The target is a bacterial metallopeptidase family protein.

Target sequence: MTLSKEAFEKLVAEGFERLPQWVREKIKNVALLVEDEPSKEVRKREGLRRNETLLGYYHGIPLSARGEHYGVGPTMPDTITLYQMPIEEAAFDNIGSYELPIFHDAVRSVVAETIWHEFAHHFGMDEGEVRRREQGRRDRVE

Starting binder, the first parent: MKVKFEKKADGLYEVKGTDDEGNLIATLTVDEKEGLIILHRIKGTIIVFYAKEDKTPVEALEMVKMIAEANFKDPELAVAMIEKAMKELS

Computed backbone of the complex, before any changes:
């Protein structure tokens, strides 16, 4: 990681603001978590190969589990975890530079795209399209 | 454990959480102008954007508290910090 946690978190906030308004409104019950990289448990659950990683991870109650009990009490917020090391690597892969105005902009873009993909995956967009975009970014990563 | 609330500027608030030895463990920031709450921790950070039209800062802090309780191994200090902010901003 080349950014401090505080610097990265500011870019996360700025990347979130790049999302379309309707996306931001849809995720009002979703919180962002920031971690350095996916845990071993997450890697196993997602079936990641040694050279694969994740930029983000959506955690929440499956839609099928919500049916009969939805709205019965306080609703636990869903979360999207963003992984700082993979995101910085993807940003560098996109532009080939760590020059700060350009690298910061690349990080914001990767953050926004990551949040959008995790949101789209959770809400039932074409899973094949979501998987292809994620693997296209992370294939050949370590 | 100790919890200290501070108004940093108009609409900008901070709560610091320290252990019994005085070490800074966590910092909670509430930015009402941006509709943003951040709970900074060594082992993970929670960032919440809330729509100011839909939620008060206190309601958004309730959301952060629920996330901390569900995701942190040892949430007591974080919960105390969040509850302090809720009290001061209510």
């Amino acid at each position: 990681m080349t950014l401090s946690k505080e610097a990265f978190e500011k870019l996360v906030a700025e990347g979130f603001e790049r999302l379309p308004q309707w996306v931001r409104e849809k995720i009002k019950n979703v919180a962002l978590l920031v971690e350095d990289e996916p845990s071993k448990e997450v890697r196993k659950r997602e079936g990641l190969r040694r050279n694969e990683t994740l930029l983000g991870y959506y955690h929440g109650i499956p839609l099928s589990a919500r049916g009969e009990h939805y709205g019965v009490g306080p609703t636990m917020p869903d979360t999207i975890t963003l992984y700082q090391m993979p995101i910085e690597e993807a940003a560098f892969d996109n532009i080939g530079s760590y020059e700060l105005p350009i690298f910061h902009d690349a990080v914001r873009s990767v953050v926004a795209e990551t949040i959008w993909h995790e949101f789209a995956h959770h809400f039932g967009m074409d899973e094949g399209e979501v998987r292809r975009r994620e693997q296209g970014r992370r294939d050949r990563v370590e | 454990m100790k919890v200290k609330f501070e108004k940093k500027a108009d609409g900008l608030y901070e709560v610091k959480g320290t252990d019994d030895e005085g070490n800074l463990i966590a910092t909670l920031t509430v930015d009402e102008k941006e509709g943003l709450i951040i709970l900074h921790r060594i082992k993970g950070t929670i960032i919440v954007f809330y729509a100011k039209e839909d939620k008060t800062p206190v309601e958004a802090l309730e959301m952060v508290k629920m996330i901390a309780e569900a995701n942190f191994k040892d949430p007591e200090l974080a919960v105390a910090m969040i509850e302090k902010a809720m009290k001061e901003l209510s």

All structures and binding effects described here are computed predictions, not laboratory measurements.

## Step 1: Position 47

Problem: What does p.Ile47Val do in binder strand 5?

Solution: It is predicted to diminish binding, so the parent stays. Valine keeps the backbone hydrogen bond with target Leu32 but loses isoleucine's packing against target Val12, probably because it is one carbon shorter.

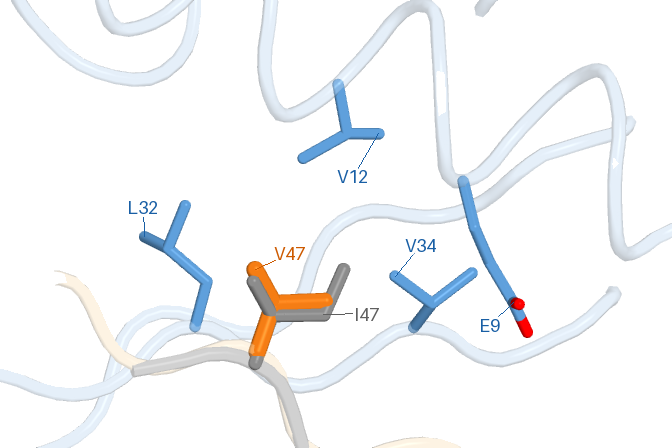
p.Ile47Val (old side chain gray, new orange) with target Val12 and Leu32 (blue). Here and below, any dashes link polar atoms that lie close in one sampled model; the text goes by what most predictions agree on, which may be fewer bonds.

## Step 2: Position 47

Problem: How does p.Ile47Lys fare at the same site?

Solution: It is far inferior by the score and is dropped. Isoleucine meets target Val12 and Leu32, whereas the variant cannot be placed reliably. A charge likely suits this nonpolar patch poorly.

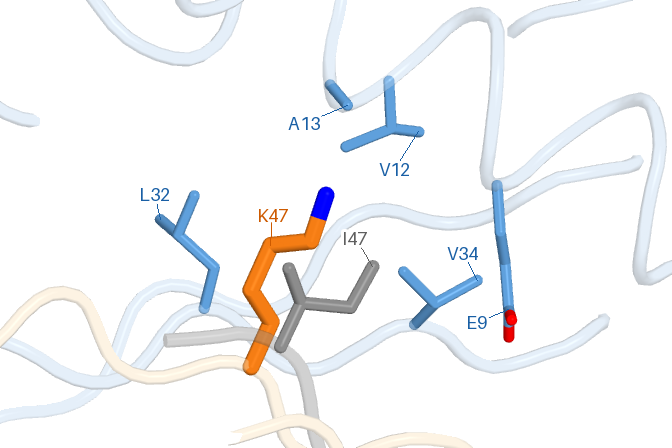
p.Ile47Lys with target Val12, Ala13 and Leu32.

## Step 3: Positions 47 and 70

Problem: What follows from p.Ile47Glu together with p.Ala70Trp in binder helix 1?

Solution: The pair is expected to hurt greatly, and neither is kept. The parent's Ile47 and Ala70 touch target Val12 and Met76 respectively; the variant has no dependable pose. Buried charge, added bulk or both could be responsible.

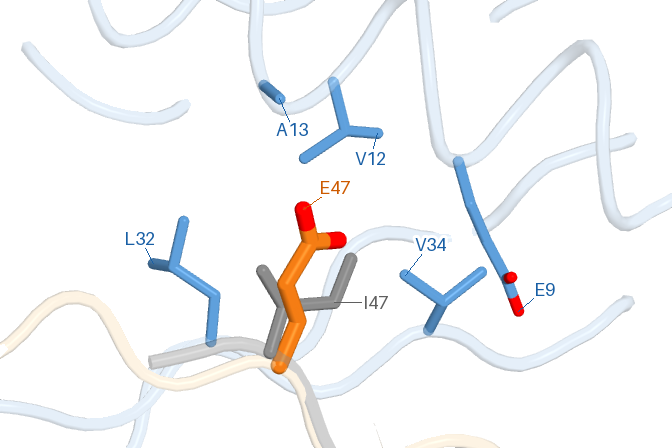
p.Ile47Glu with target Glu9, Val12 and Leu32.

## Step 4: Positions 46 and 50

Problem: How do p.Ile46Met and p.Tyr50Phe, both in strand 5, affect the design?

Solution: Together they are predicted to boost binding, giving a new parent. Position 46 trades target Leu33 for Lys5 and Val34, with a backbone hydrogen bond to the latter. Tyr50 has no lasting contact, but Phe50 lies against target Ala13, Phe16 and Glu17 and bonds to the backbone of Asn29.

The binder also shifts: its Ile38 and His40 gain packing on the target helix, while its Thr45 leaves target Glu9 and Val34. Losing the hydroxyl may ease burial of the ring, but neither substitution can be credited alone.

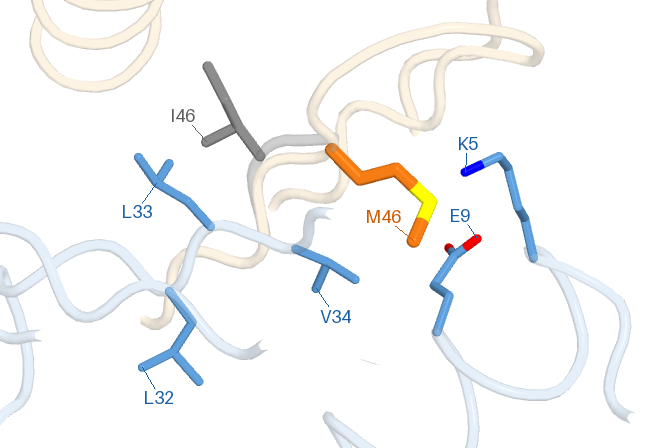
p.Ile46Met with target Lys5, Leu33 and Val34.

## Step 5: Positions 38 and 50

Problem: What happens with p.Ile38Lys in strand 4 plus p.Phe50Lys?

Solution: Predicted binding diminishes sharply, so the parent stands. Lys38 adds a salt bridge with target Glu9, but binder His40 loses its hydrogen bond there. Lys50 keeps target Phe16 and reaches Lys28 while giving up Ala13 and Glu17. Lost aromatic packing is one plausible cause.

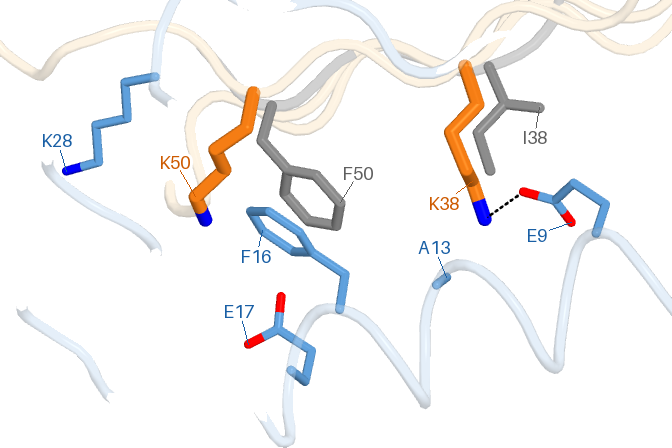
p.Phe50Lys and p.Ile38Lys with target Glu9, Ala13, Phe16 and Lys28.

## Step 6: Positions 45 and 53

Problem: How do the loop substitutions p.Thr45Tyr and p.Glu53Asp compare with the parent?

Solution: The pair is far inferior by the score and is discarded. Tyr45 still touches target Glu35 but lacks threonine's hydrogen bond to it and its packing on Leu33. Binder His40 and Met46 also lose packing. Asp53, like glutamate, bridges to target Lys28 near Glu25, so position 45 is the likelier cause.

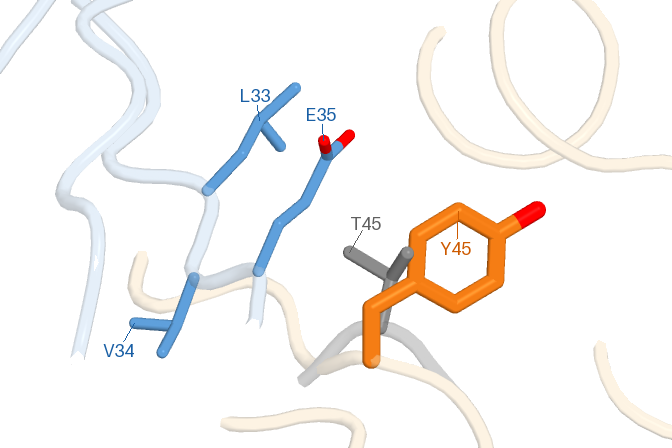
p.Thr45Tyr with target Leu33, Val34 and Glu35.

## Step 7: Position 34

Problem: What does p.Glu34Lys do in a binder loop?

Solution: It is predicted to boost binding greatly and joins the parent. The old glutamate sits near target Glu17, another negative charge. Lysine only grazes that residue here, suggesting that relief of repulsion supplies much of the gain.

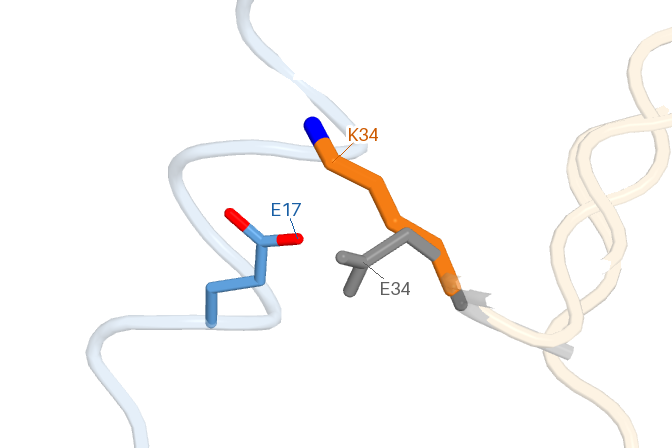
p.Glu34Lys with target Glu17.

## Step 8: Position 47

Problem: How does strand 5 respond to p.Ile47Thr?

Solution: This is expected to hurt badly, so isoleucine stays. In the shifted pose both residues touch target Leu33, and binder Met46 gains contact with target Glu9. The contacts do not explain the loss, though every variant at 47 fits a need for nonpolar bulk.

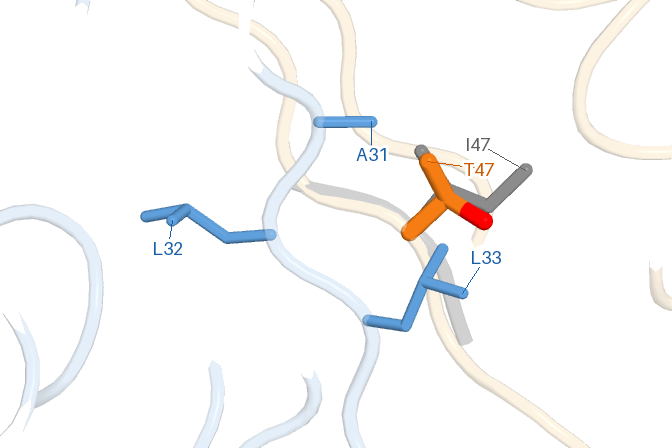
p.Ile47Thr with target Ala31, Leu32 and Leu33.

## Step 9: Position 46

Problem: What is the effect of p.Met46Ser in strand 5?

Solution: The variant is superior by the score and becomes the parent. Serine gives up packing on target Lys5 and Val34, keeps the Val34 backbone bond and hydrogen-bonds to Glu9. Binder Arg41 and Gly44 gain backbone bonds to target Lys5, and binder Leu36 meets target Ala13. These gains apparently outweigh contacts lost at target Asn29 and Val30.

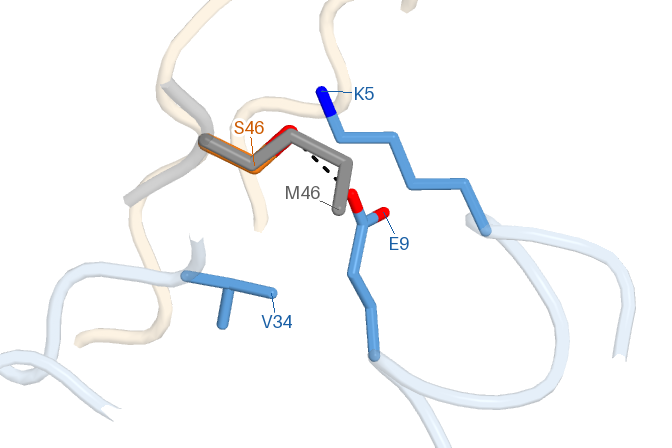
p.Met46Ser with target Lys5, Glu9 and Val34.

## Step 10: Position 46

Problem: What does p.Ser46Asp do at this site?

Solution: It is predicted to diminish binding, and serine remains. Aspartate forms a salt bridge with target Lys5 but replaces the hydrogen bond to Glu9 with a like charge, which probably costs more.

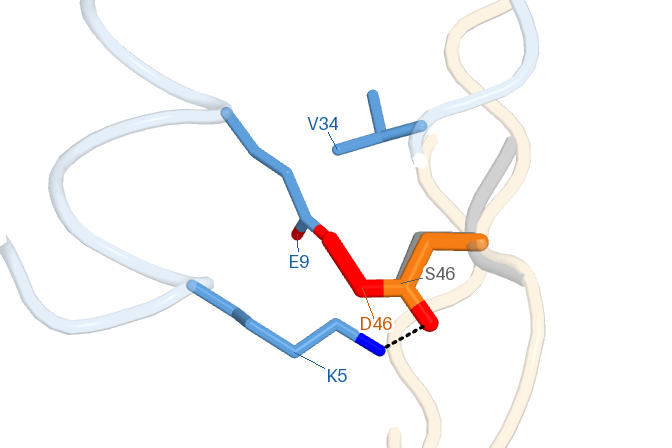
p.Ser46Asp with target Lys5, Glu9 and Val34.

## Step 11: Position 44

Problem: How does the loop substitution p.Gly44Gln fare?

Solution: Predicted binding is about the same, so the parent stays. Both residues bond to target Lys5 through the backbone, which requires no particular side chain.

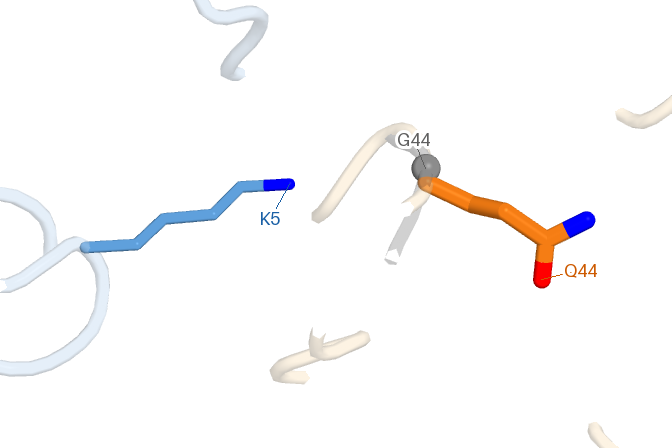
p.Gly44Gln with target Lys5.

## Step 12: Position 48

Problem: What comes of p.Val48Ile in strand 5?

Solution: It is roughly level by the score and is not adopted. Isoleucine keeps target Val12 and Leu32 while exchanging Ala13 for Glu9. Similar nonpolar side chains seem to serve equally well.

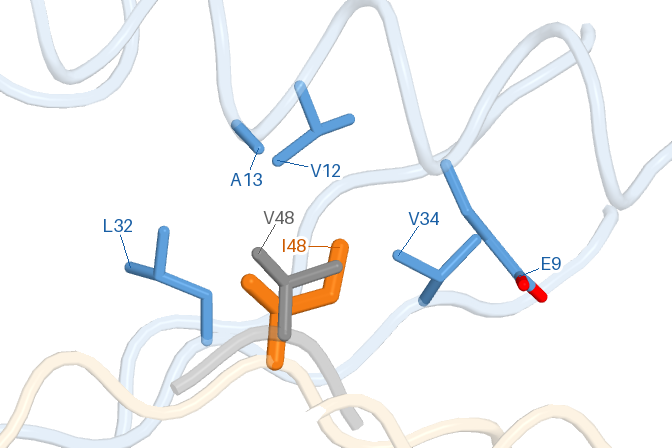
p.Val48Ile with target Glu9, Val12, Ala13 and Leu32.

## Step 13: Position 71

Problem: What does p.Asn71Tyr do in binder helix 1?

Solution: It is expected to make little difference, and asparagine stays. Both touch target Leu33, and tyrosine also reaches Met76 and Thr79. The contacts do not reveal why this brings no benefit.

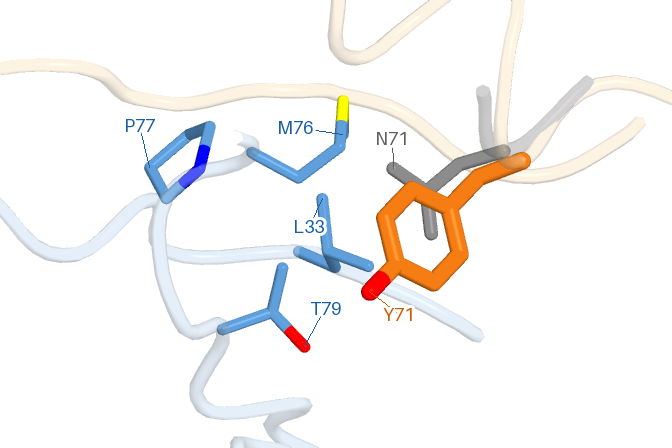
p.Asn71Tyr with target Leu33, Met76 and Thr79.

## Step 14: Positions 41 and 42

Problem: How do p.Arg41Ala in strand 4 and p.Ile42Glu in the next loop perform?

Solution: Predicted binding hardly changes, and neither is kept. Alanine preserves the backbone bond to target Lys5, which position 42 only brushes before and after. Both side chains appear peripheral.

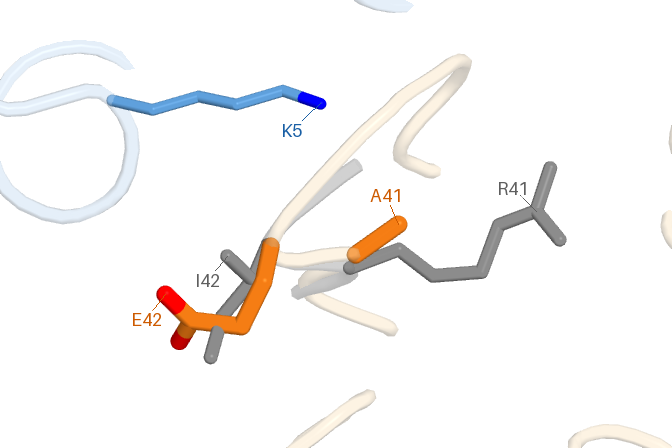
p.Arg41Ala and p.Ile42Glu with target Lys5.

## Step 15: Position 52

Problem: What follows from p.Lys52Trp in a binder loop?

Solution: By the score it is comparable to the parent, which is retained. Tryptophan keeps the contact with target Lys28 and adds Phe16, but the extra packing seems to count for little.

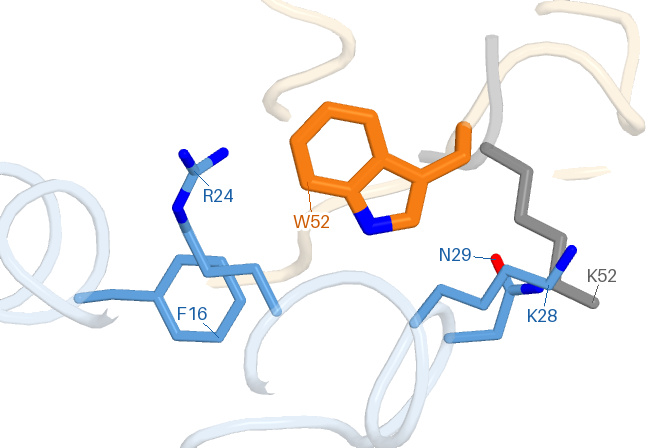
p.Lys52Trp with target Phe16 and Lys28.

## Step 16: Position 40

Problem: How does p.His40Lys in strand 4 fare?

Solution: It is expected to hurt, so histidine stays. His40 rests against target Lys5, Glu6 and Glu9 and hydrogen-bonds to Glu9. Lysine makes a salt bridge with Glu6, which apparently cannot repay the lost hydrogen bond and reduced packing.

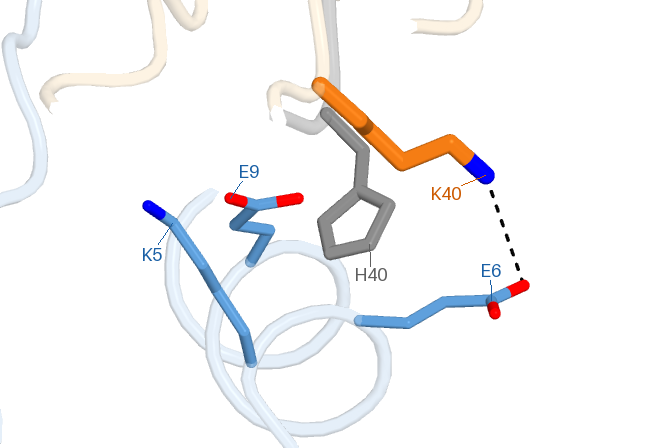
p.His40Lys with target Lys5, Glu6 and Glu9.

## Step 17: Positions 46 and 48

Problem: What do p.Ser46Asn and p.Val48Lys do together in strand 5?

Solution: They are predicted to diminish binding severely and are set aside. Asn46 keeps serine's hydrogen bonds but not its packing on target Glu9. Lys48 keeps its backbone bond but loses packing on target Val12, Ala13 and Leu32, and binder Leu36 and Phe50 also leave Ala13. Charge at this nonpolar patch is the likelier cause, though it is not tested alone.

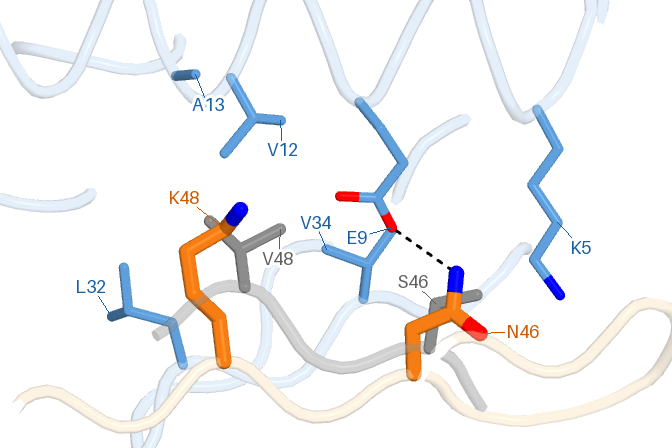
p.Ser46Asn and p.Val48Lys with target Glu9, Val12, Ala13 and Leu32.

## What the predictions favor

The best design is the parent from step 9, far superior to the start by the score. It carries p.Glu34Lys, p.Ile46Ser and p.Tyr50Phe.

Final sequence: MKVKFEKKADGLYEVKGTDDEGNLIATLTVDEKKGLIILHRIKGTSIVFFAKEDKTPVEALEMVKMIAEANFKDPELAVAMIEKAMKELS

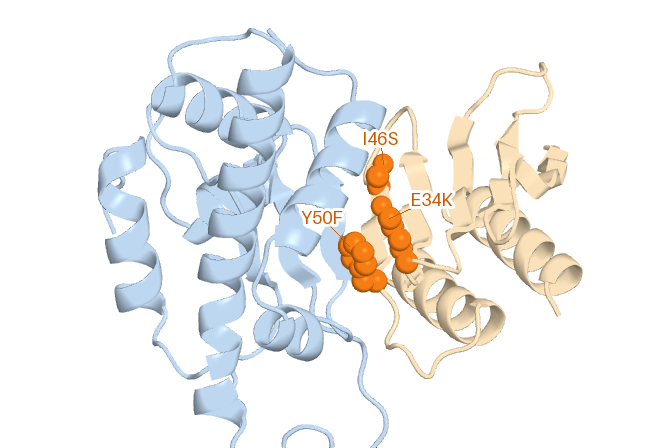
The final complex, with the target pale blue, the binder pale orange and side chains that differ from the start as orange spheres.

The predictions favor a binder strand that pairs with the backbone of target Leu32 and Val34. Along it, they prefer serine at 46 to hydrogen-bond with target Glu9, valine or isoleucine at 48 against target Val12, and probably phenylalanine at 50 over target Ala13 and Phe16. Isoleucine beats every alternative tried at 47, although the final contacts do not show why.

Around this strand, the models favor histidine at 40 for target Glu9, probably threonine at 45 for target Glu35, and lysine at 34, which forms a salt bridge with target Glu17 in the final model. They disfavor negative charge beside target Glu9 or Glu17, smaller or polar residues at binder position 47 and, judging from paired substitutions, lysine at 48 or 50. Larger aromatic side chains at 52 and 71 add contact without improving predicted binding.